# Replacing residues in a minibinder against ParB

The starting design is a 93-residue, four-helix minibinder against ParB from Escherichia coli.

Target sequence: ELRGEVVRIIDGDTIDVLVDKQPVRVRLVDIDAPEKRQAFGERARQALAGMVFRRHVLVDEKDTDRYGRTLGTVWVNMELASRPPQPRNVNAAMVHQGMAWAYRFHGRAADPEMLRLEQEARGKRVGLWSDPHAVEPWKWRRESNNRRDEG

Starting design: MSESEMRRRIVELAAEAIRALARGDEGEARRYLAEAAELALRVAGSRDEESDALNEAYERVLEEDPGFSEEVLSRAVYRLAELLRRELRRLEQ

Here is the predicted structure of the unmutated complex.
């Protein structure tokens, strides 16, 4: 696990955490936020910032990608053992507030709990789900890649 | 080969690997995978892009080969993702 202050919000599912004076790029695992240039992208980024920017977080590492990013679950309100903890799973909060999708791999959610939270957000029509024309980030990325094709 | 051409080829190779796995021929799948992995090292920029390529390949097979059930293709894609991760680690040493 890693602990440190969040010093940068890249987009709705990627942050930089300062660990031993070194920035570590963290991708929030099991969620997929709208891309920076996608509709709701800035909204998602701002929501994440409101939860974590300049706060001390715990990162529960799941993996490291081959580009050096840490893939993990981000927790805030992790208090010292001498105080009652009120931990908050930031990855889950982003989905529950309708600011990110549960991450999909071939149409299936990677984490059943994230899917449940997404369905709750859909039912309450919060965030992304207040617009019935919301576009999945993976589909948006595919369309954007096709537009960037110089050939 | 341009980056866009390499990305299209990766999706094509992944689709063939999925078909091979769906037929139970892991040897054939690994041959497609080896070529896809080498191309992926030259162009892939993130794990999200790797997952996107596999998702696109899955959708292609689902549309083009109606004889495979979604369950069979889903298992094939999960296995391919694992094999790809191993191959990329091997090639990066």
């Amino acid at each position: 696990e890693l602990r440190g202050e969040v010093v940068r919000i890249i987009d709705g599912d990627t942050i930089d955490v300062l660990v031993d004076k070194q920035p570590v790029r963290v991708r929030l695992v099991d969620i997929d936020a709208p891309e920076k240039r996608q509709a709701f992208g800035e909204r998602a980024r701002q929501a994440l910032a409101g939860m974590v920017f300049r706060r001390h977080v715990l990162v529960d590492e799941k993996d490291t990608d081959r580009y050096g990013r840490t893939l993990g679950t981000v927790w805030v309100n992790m208090e010292l053992a001498s105080r009652p903890p009120q931990p908050r799973n930031v990855n889950a909060a982003m989905v529950h507030q309708g600011m990110a999708w549960a991450y999909r791999f071939h149409g299936r959610a990677a984490d059943p709990e994230m899917l449940r939270l997404e369905q709750e957000a859909r039912g309450k029509r919060v965030g992304l789900w207040s617009d019935p024309h919301a576009v999945e980030p993976w589909k948006w990325r595919r369309e954007s890649n096709n537009r960037r094709d110089e050939g | 080969m341009s980056e866009s051409e390499m990305r299209r080829r990766i999706v094509e190779l992944a689709a063939e690997a999925i078909r091979a796995l769906a037929r139970g021929d892991e040897g054939e799948a690994r041959r497609y995978l080896a070529e896809a992995a080498e191309l992926a090292l030259r162009v892939a920029g993130s794990r999200d892009e790797e997952s996107d390529a596999l998702n696109e390949a899955y959708e292609r097979v689902l549309e083009e080969d109606p004889g495979f059930s979604e369950e069979v293709l889903s298992r094939a894609v999960y296995r391919l993702a694992e094999l790809l991760r191993r191959e990329l680690r091997r090639l990066e040493q």

All structures and binding outcomes here are predictions, untested by experiment.

Binder helices 3 and 4 surround the target's F105 and H106, using S51, L54, N55, Y58, S74, V77, Y78 and A81. Salt bridges flank this patch: binder R47, D48, D52 and E59 pair with target D63, R27, R141 and R142, respectively. Binder E50 and E92 both pair with target R66, while helix 1 reaches target D149.

Each candidate is compared with the baseline, the best design so far.

## A44→D/S46→W/Y78→H

The sequence containing A44→D/S46→W/Y78→H is predicted to bind more loosely and is set aside. In the baseline, binder Y78 rests against target F105 and H106, while loop residues A44 and S46 make little or no contact. The candidate cannot be placed reliably, so its contacts offer no explanation.

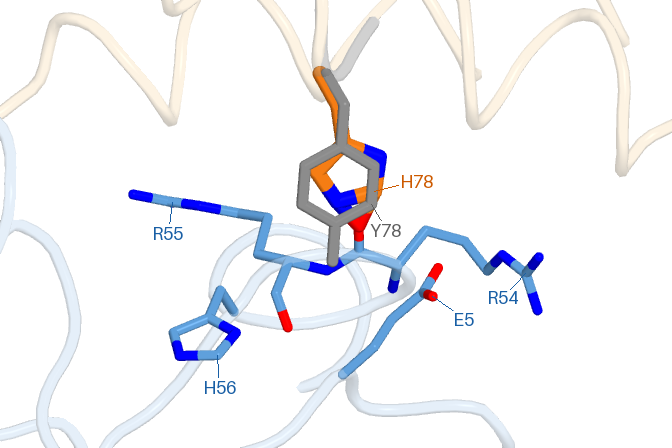
Y78→H, with the old binder overlaid on the new pose near target E5, R54, R55 and H56; the old side chain is gray, the new one orange and target residues blue. The close-ups each come from a single predicted structure, whose polar contacts are dashed; the text goes by what most predictions agree on, which may be fewer bonds.

## R47→H/Y58→S

R47→H/Y58→S hardly moves predicted binding, and the baseline stays. Binder R47 originally pairs with target D63, and Y58 lies against target H106. Shorter side chains might weaken both contacts, but the new pose is too uncertain to show whether either is dispensable.

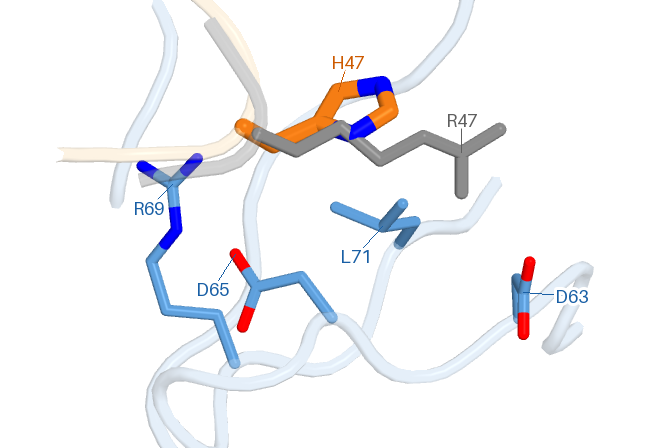
R47→H beside target D63, D65, R69 and L71.

## V77→I/Y78→D

Introduced into the baseline, V77→I/Y78→D produces a predicted gain in binding and is carried forward. On helix 4, I77 keeps valine's contacts with target F105 and H106, while D78 trades aromatic packing for a hydrogen bond to H106. Fuller packing, the new bond or both may be responsible.

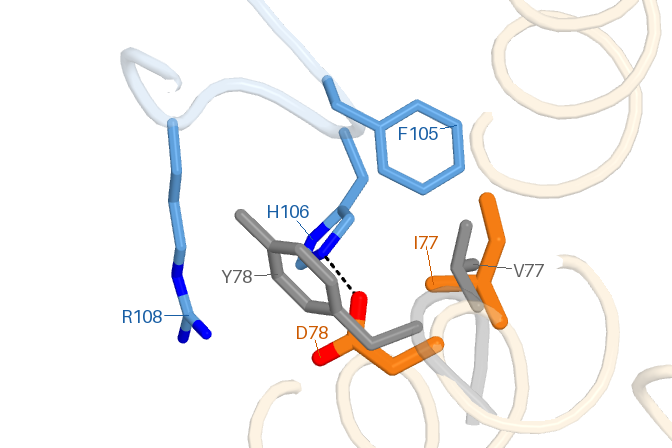
V77→I and Y78→D with target F105, H106 and R108.

## N55→D/E92→R

The modelled interface for N55→D/E92→R is worse than that of the baseline, which stands. Binder D55 preserves asparagine's contacts, but R92 loses the salt bridge and packing with target R66, plausibly because both are now positive. Binder S74 also loses its hydrogen bond to target R108, so the cost may be shared.

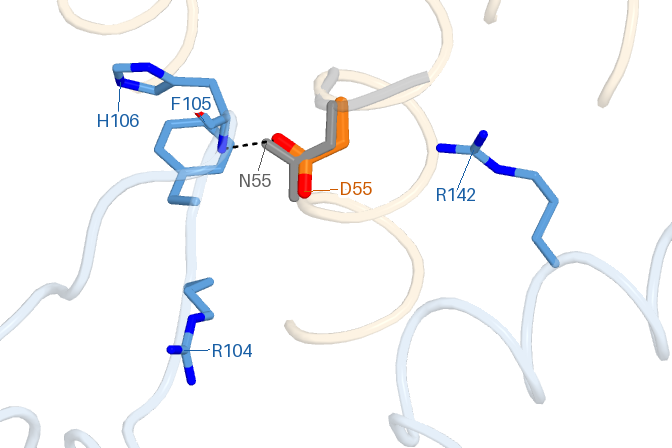
N55→D among target R104, F105, H106 and R142.

## G45→I/D78→N

Weaker binding is computed for G45→I/D78→N, and the pair is dropped. The binder's loop gains backbone hydrogen bonds from I45 to target R66 and Y67, but N78 loses the bond to target H106. This suggests that the histidine prefers a carboxylate partner, although the loop replacement could also contribute.

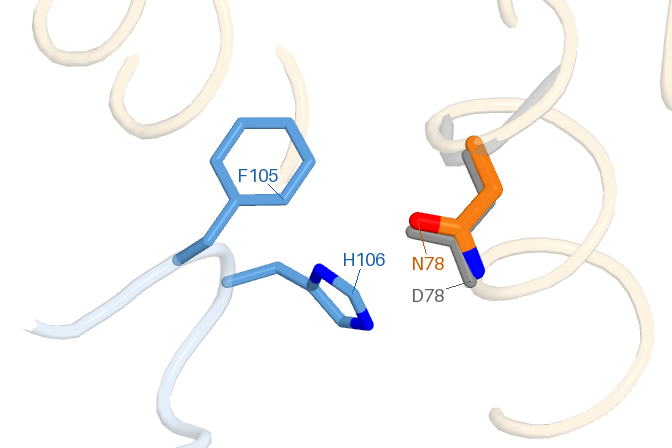
D78→N beside target F105 and H106.

## G45→Y/Y58→H

For G45→Y/Y58→H, the predicted consequence is a large loss of binding, so neither is kept. Binder G45 only grazes target Y67, while Y58 leans on target H106. No reliable pose emerges for the candidate, leaving loop strain and lost packing as guesses.

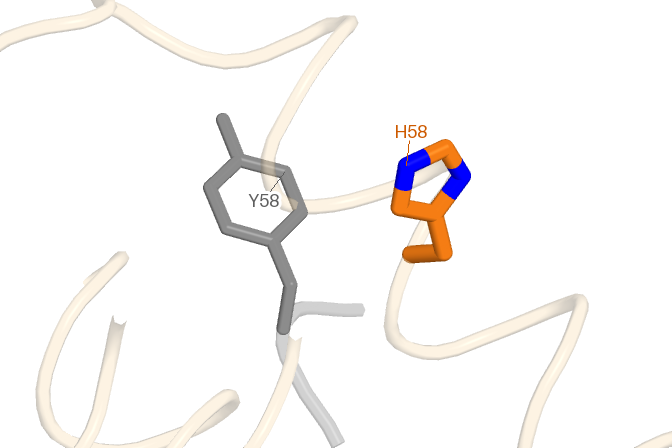
Y58→H, with the old binder overlaid on the new pose and no target residue close enough to draw.

## A44→F/S51→D

The sequence containing A44→F/S51→D is predicted to bind far more tightly and becomes the baseline. Where binder A44 had no lasting contact, F44 lies against target Y67. On helix 3, D51 retains serine's hydrogen bond to target Y103 and its packing against F105.

The new aromatic contact probably buries more surface, and a carboxylate may accept the tyrosine's hydrogen bond more strongly. Because the replacements arrive together, neither can take sole credit.

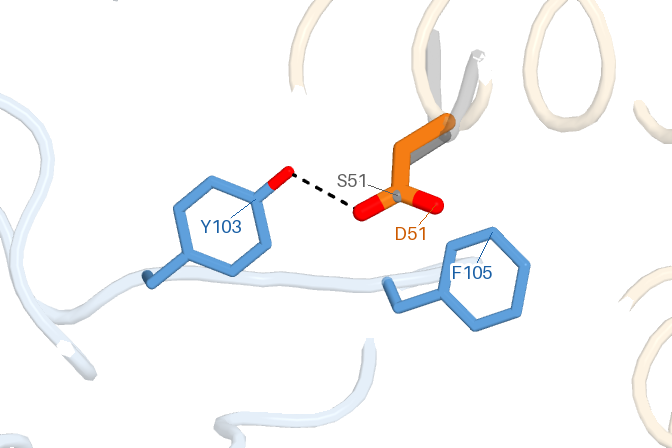
S51→D with target Y103 and F105.

## G27→A/R86→E/L91→R

G27→A/R86→E/L91→R leaves expected binding about where it was and is not adopted. These positions on binder helices 2 and 4 make no persistent target contact before or after, which fits the outcome.

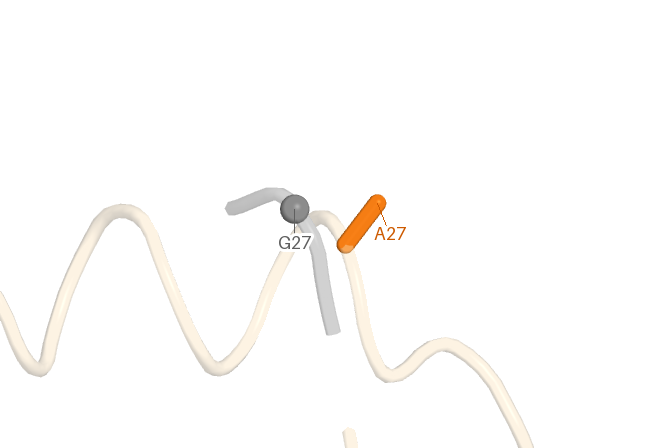
G27→A, with no target residue near enough to show.

## G45→K/E50→I/D78→E

In the baseline, G45→K/E50→I/D78→E produces a predicted loss of binding and is discarded. Binder E50 by now touches and hydrogen-bonds to target Y67, and I50 does neither. K45 merely brushes that tyrosine, while E78 keeps the bond to target H106. Losing E50 is a plausible cause, though binder R47 and L88 also lose packing.

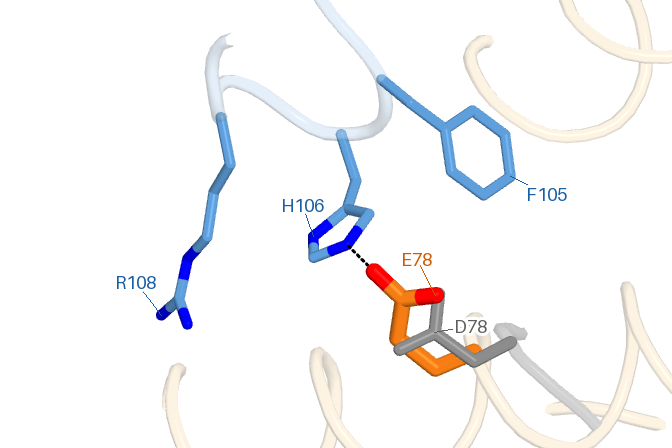
D78→E near target F105, H106 and R108.

## G45→V/I77→H

The interface with G45→V/I77→H is predicted to be far worse, so the baseline holds. Binder V45 remains marginal to the interface. H77 adds a hydrogen bond to target H106, but binder D78 loses its own, and L54 comes away from target F105. A polar ring may disrupt this snug patch, illustrating how a new bond can cost its neighbors theirs.

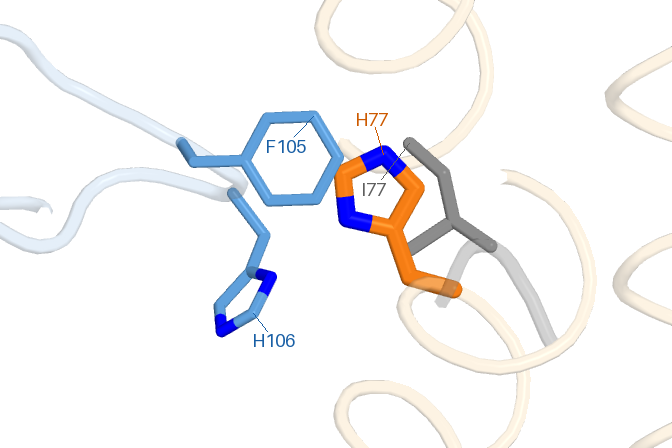
I77→H against target F105 and H106.

## E63→R/E82→R/R86→E

Slightly tighter binding is computed for E63→R/E82→R/R86→E, and all three are carried forward. None of these binder residues steadily touches the target in either form, so contacts do not explain the gain. The binder's more positive net charge might play a part.

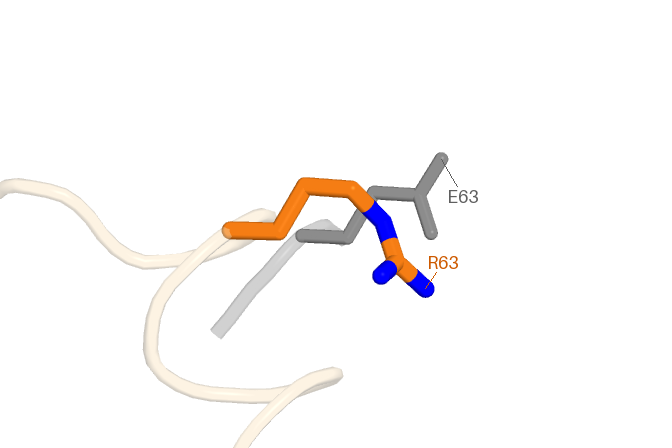
Binder E63→R, with no target residue within drawing range.

## A37→V/E92→A

A37→V/E92→A makes little difference to predicted complex formation and is not retained. Binder position 37 stays out of contact, while A92 gives up the salt bridge to target R66. That bridge may be expendable, or offset by a new one between binder D48 and target R69.

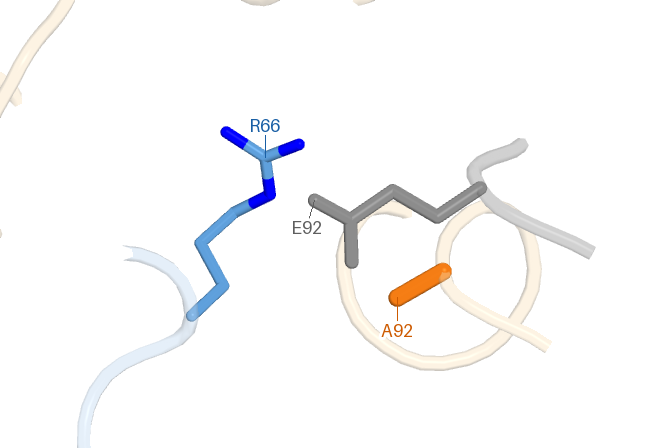
E92→A beside target R66.

## G45→L/D48→L/N55→W

The sequence containing G45→L/D48→L/N55→W is expected to bind far more loosely and is rejected. Besides enlarging the loop glycine, it removes the charge that pairs binder D48 with target R27. It also puts a bulky ring where binder N55 bonds to the backbone of target H106. Without a dependable pose, these possible costs cannot be separated.

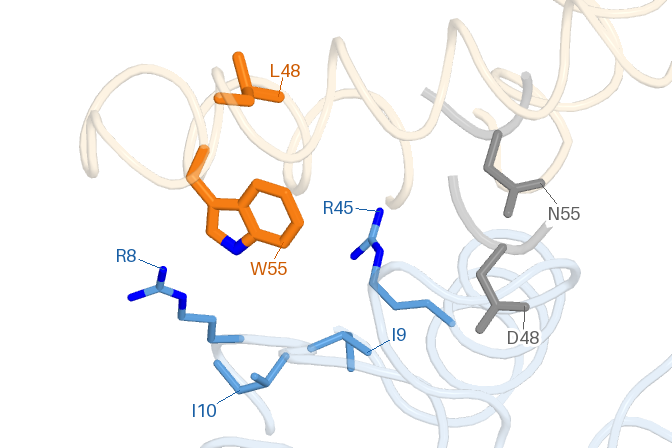
N55→W and D48→L, with the old binder overlaid on the new pose near target R8, I9, I10 and R45.

## D48→W/E71→W

D48→W/E71→W severely impairs modelled binding, leaving the baseline in place. Binder E71 has no regular target partner, so suspicion falls on D48 and its bridge to target R27. The candidate has no trustworthy placement to confirm this.

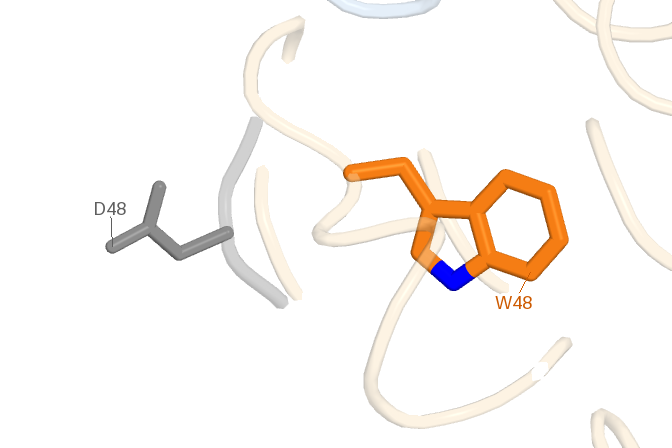
D48→W, with the old binder superimposed on the new pose and no target residue near enough to draw.

## S2→R/D48→V

Introducing S2→R/D48→V produces a large predicted loss, and neither is kept. Binder S2 only skims target D149, and the new pose is again uncertain. Although binder D48 sits near the like charges of target D32 and E35, a small hydrophobic substitute brings no evident relief. Its attraction to target R27 may matter more.

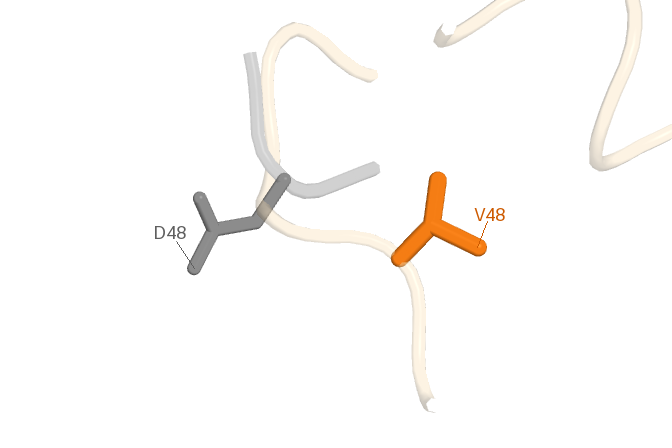
D48→V, with the old binder laid over the new pose and no target residue in drawing range.

## G45→R/L91→R

The predicted interface for G45→R/L91→R roughly equals that of the baseline, which is retained. Binder R45 grazes target Y67 as glycine does, and position 91 stays out of contact. Glycine therefore seems not to be essential at 45, a reason not to blame earlier losses on its removal alone.

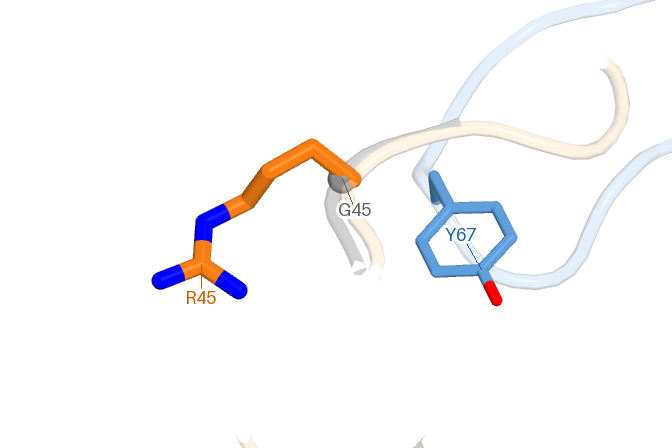
G45→R beside target Y67.

## D48→F/D51→Y/S74→L

Far weaker binding is computed for D48→F/D51→Y/S74→L, which is set aside. In the baseline, binder D48 pairs with target R27, D51 bonds to target Y103, and S74 bonds to target H106 and R108. Bulkier, less polar side chains probably disrupt this network, though no reliable pose shows how.

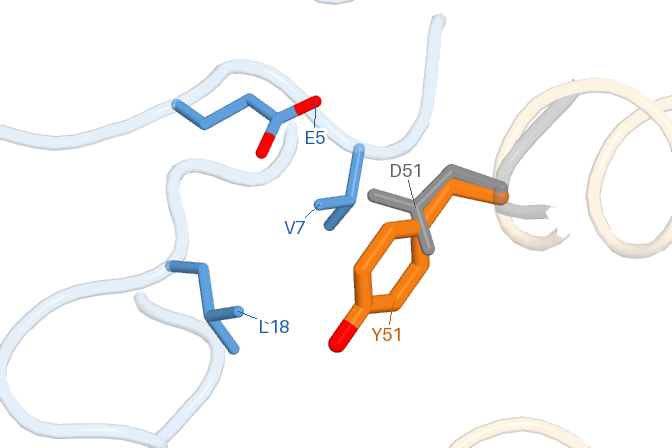
D51→Y, with the old binder overlaid on the new pose near target E5, V7 and L18.

## The resulting design and what ParB favors

The best design carries A44→F/S51→D/E63→R/V77→I/Y78→D/E82→R/R86→E. Its interface is confidently modelled, and its predicted binding is far better than the starting design's.

Final sequence: MSESEMRRRIVELAAEAIRALARGDEGEARRYLAEAAELALRVFGSRDEEDDALNEAYERVLREDPGFSEEVLSRAIDRLARLLREELRRLEQ

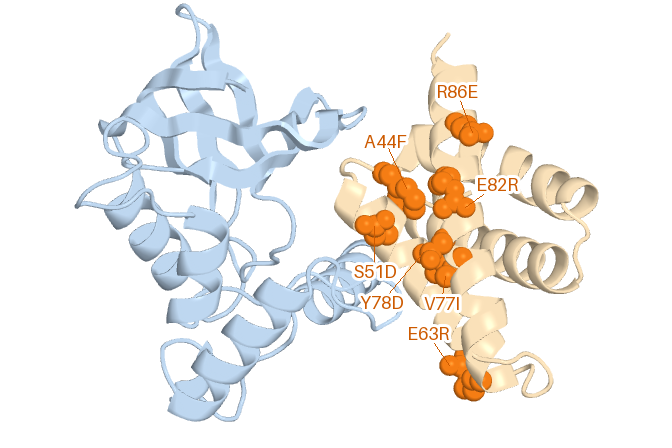
The whole final complex, with the target pale blue, the binder pale orange and side chains that differ from the start as orange spheres.

The predictions favor a binder that surrounds target F105 and H106 with nonpolar and aromatic side chains, here L54, Y58, I77 and A81. Compact polar residues border this patch: binder D51 bonds to target Y103, and binder N55, S74 and D78 bond to target H106. At target Y67, the favored arrangement is an aromatic ring at binder position 44 and a hydrogen-bonding glutamate at 50.

Around these patches, the predictions favor complementary charges, with binder R47 facing target D63 and acids at binder positions 48, 52, 56 and 59 facing target arginines. The acid at 92 appears more negotiable.

Above all, they disfavor hydrophobic replacements for binder D48, each of which accompanies a large loss. They also caution against histidine at 77, isoleucine at 50 and removing the acid at 78, though each of these is seen only alongside other replacements.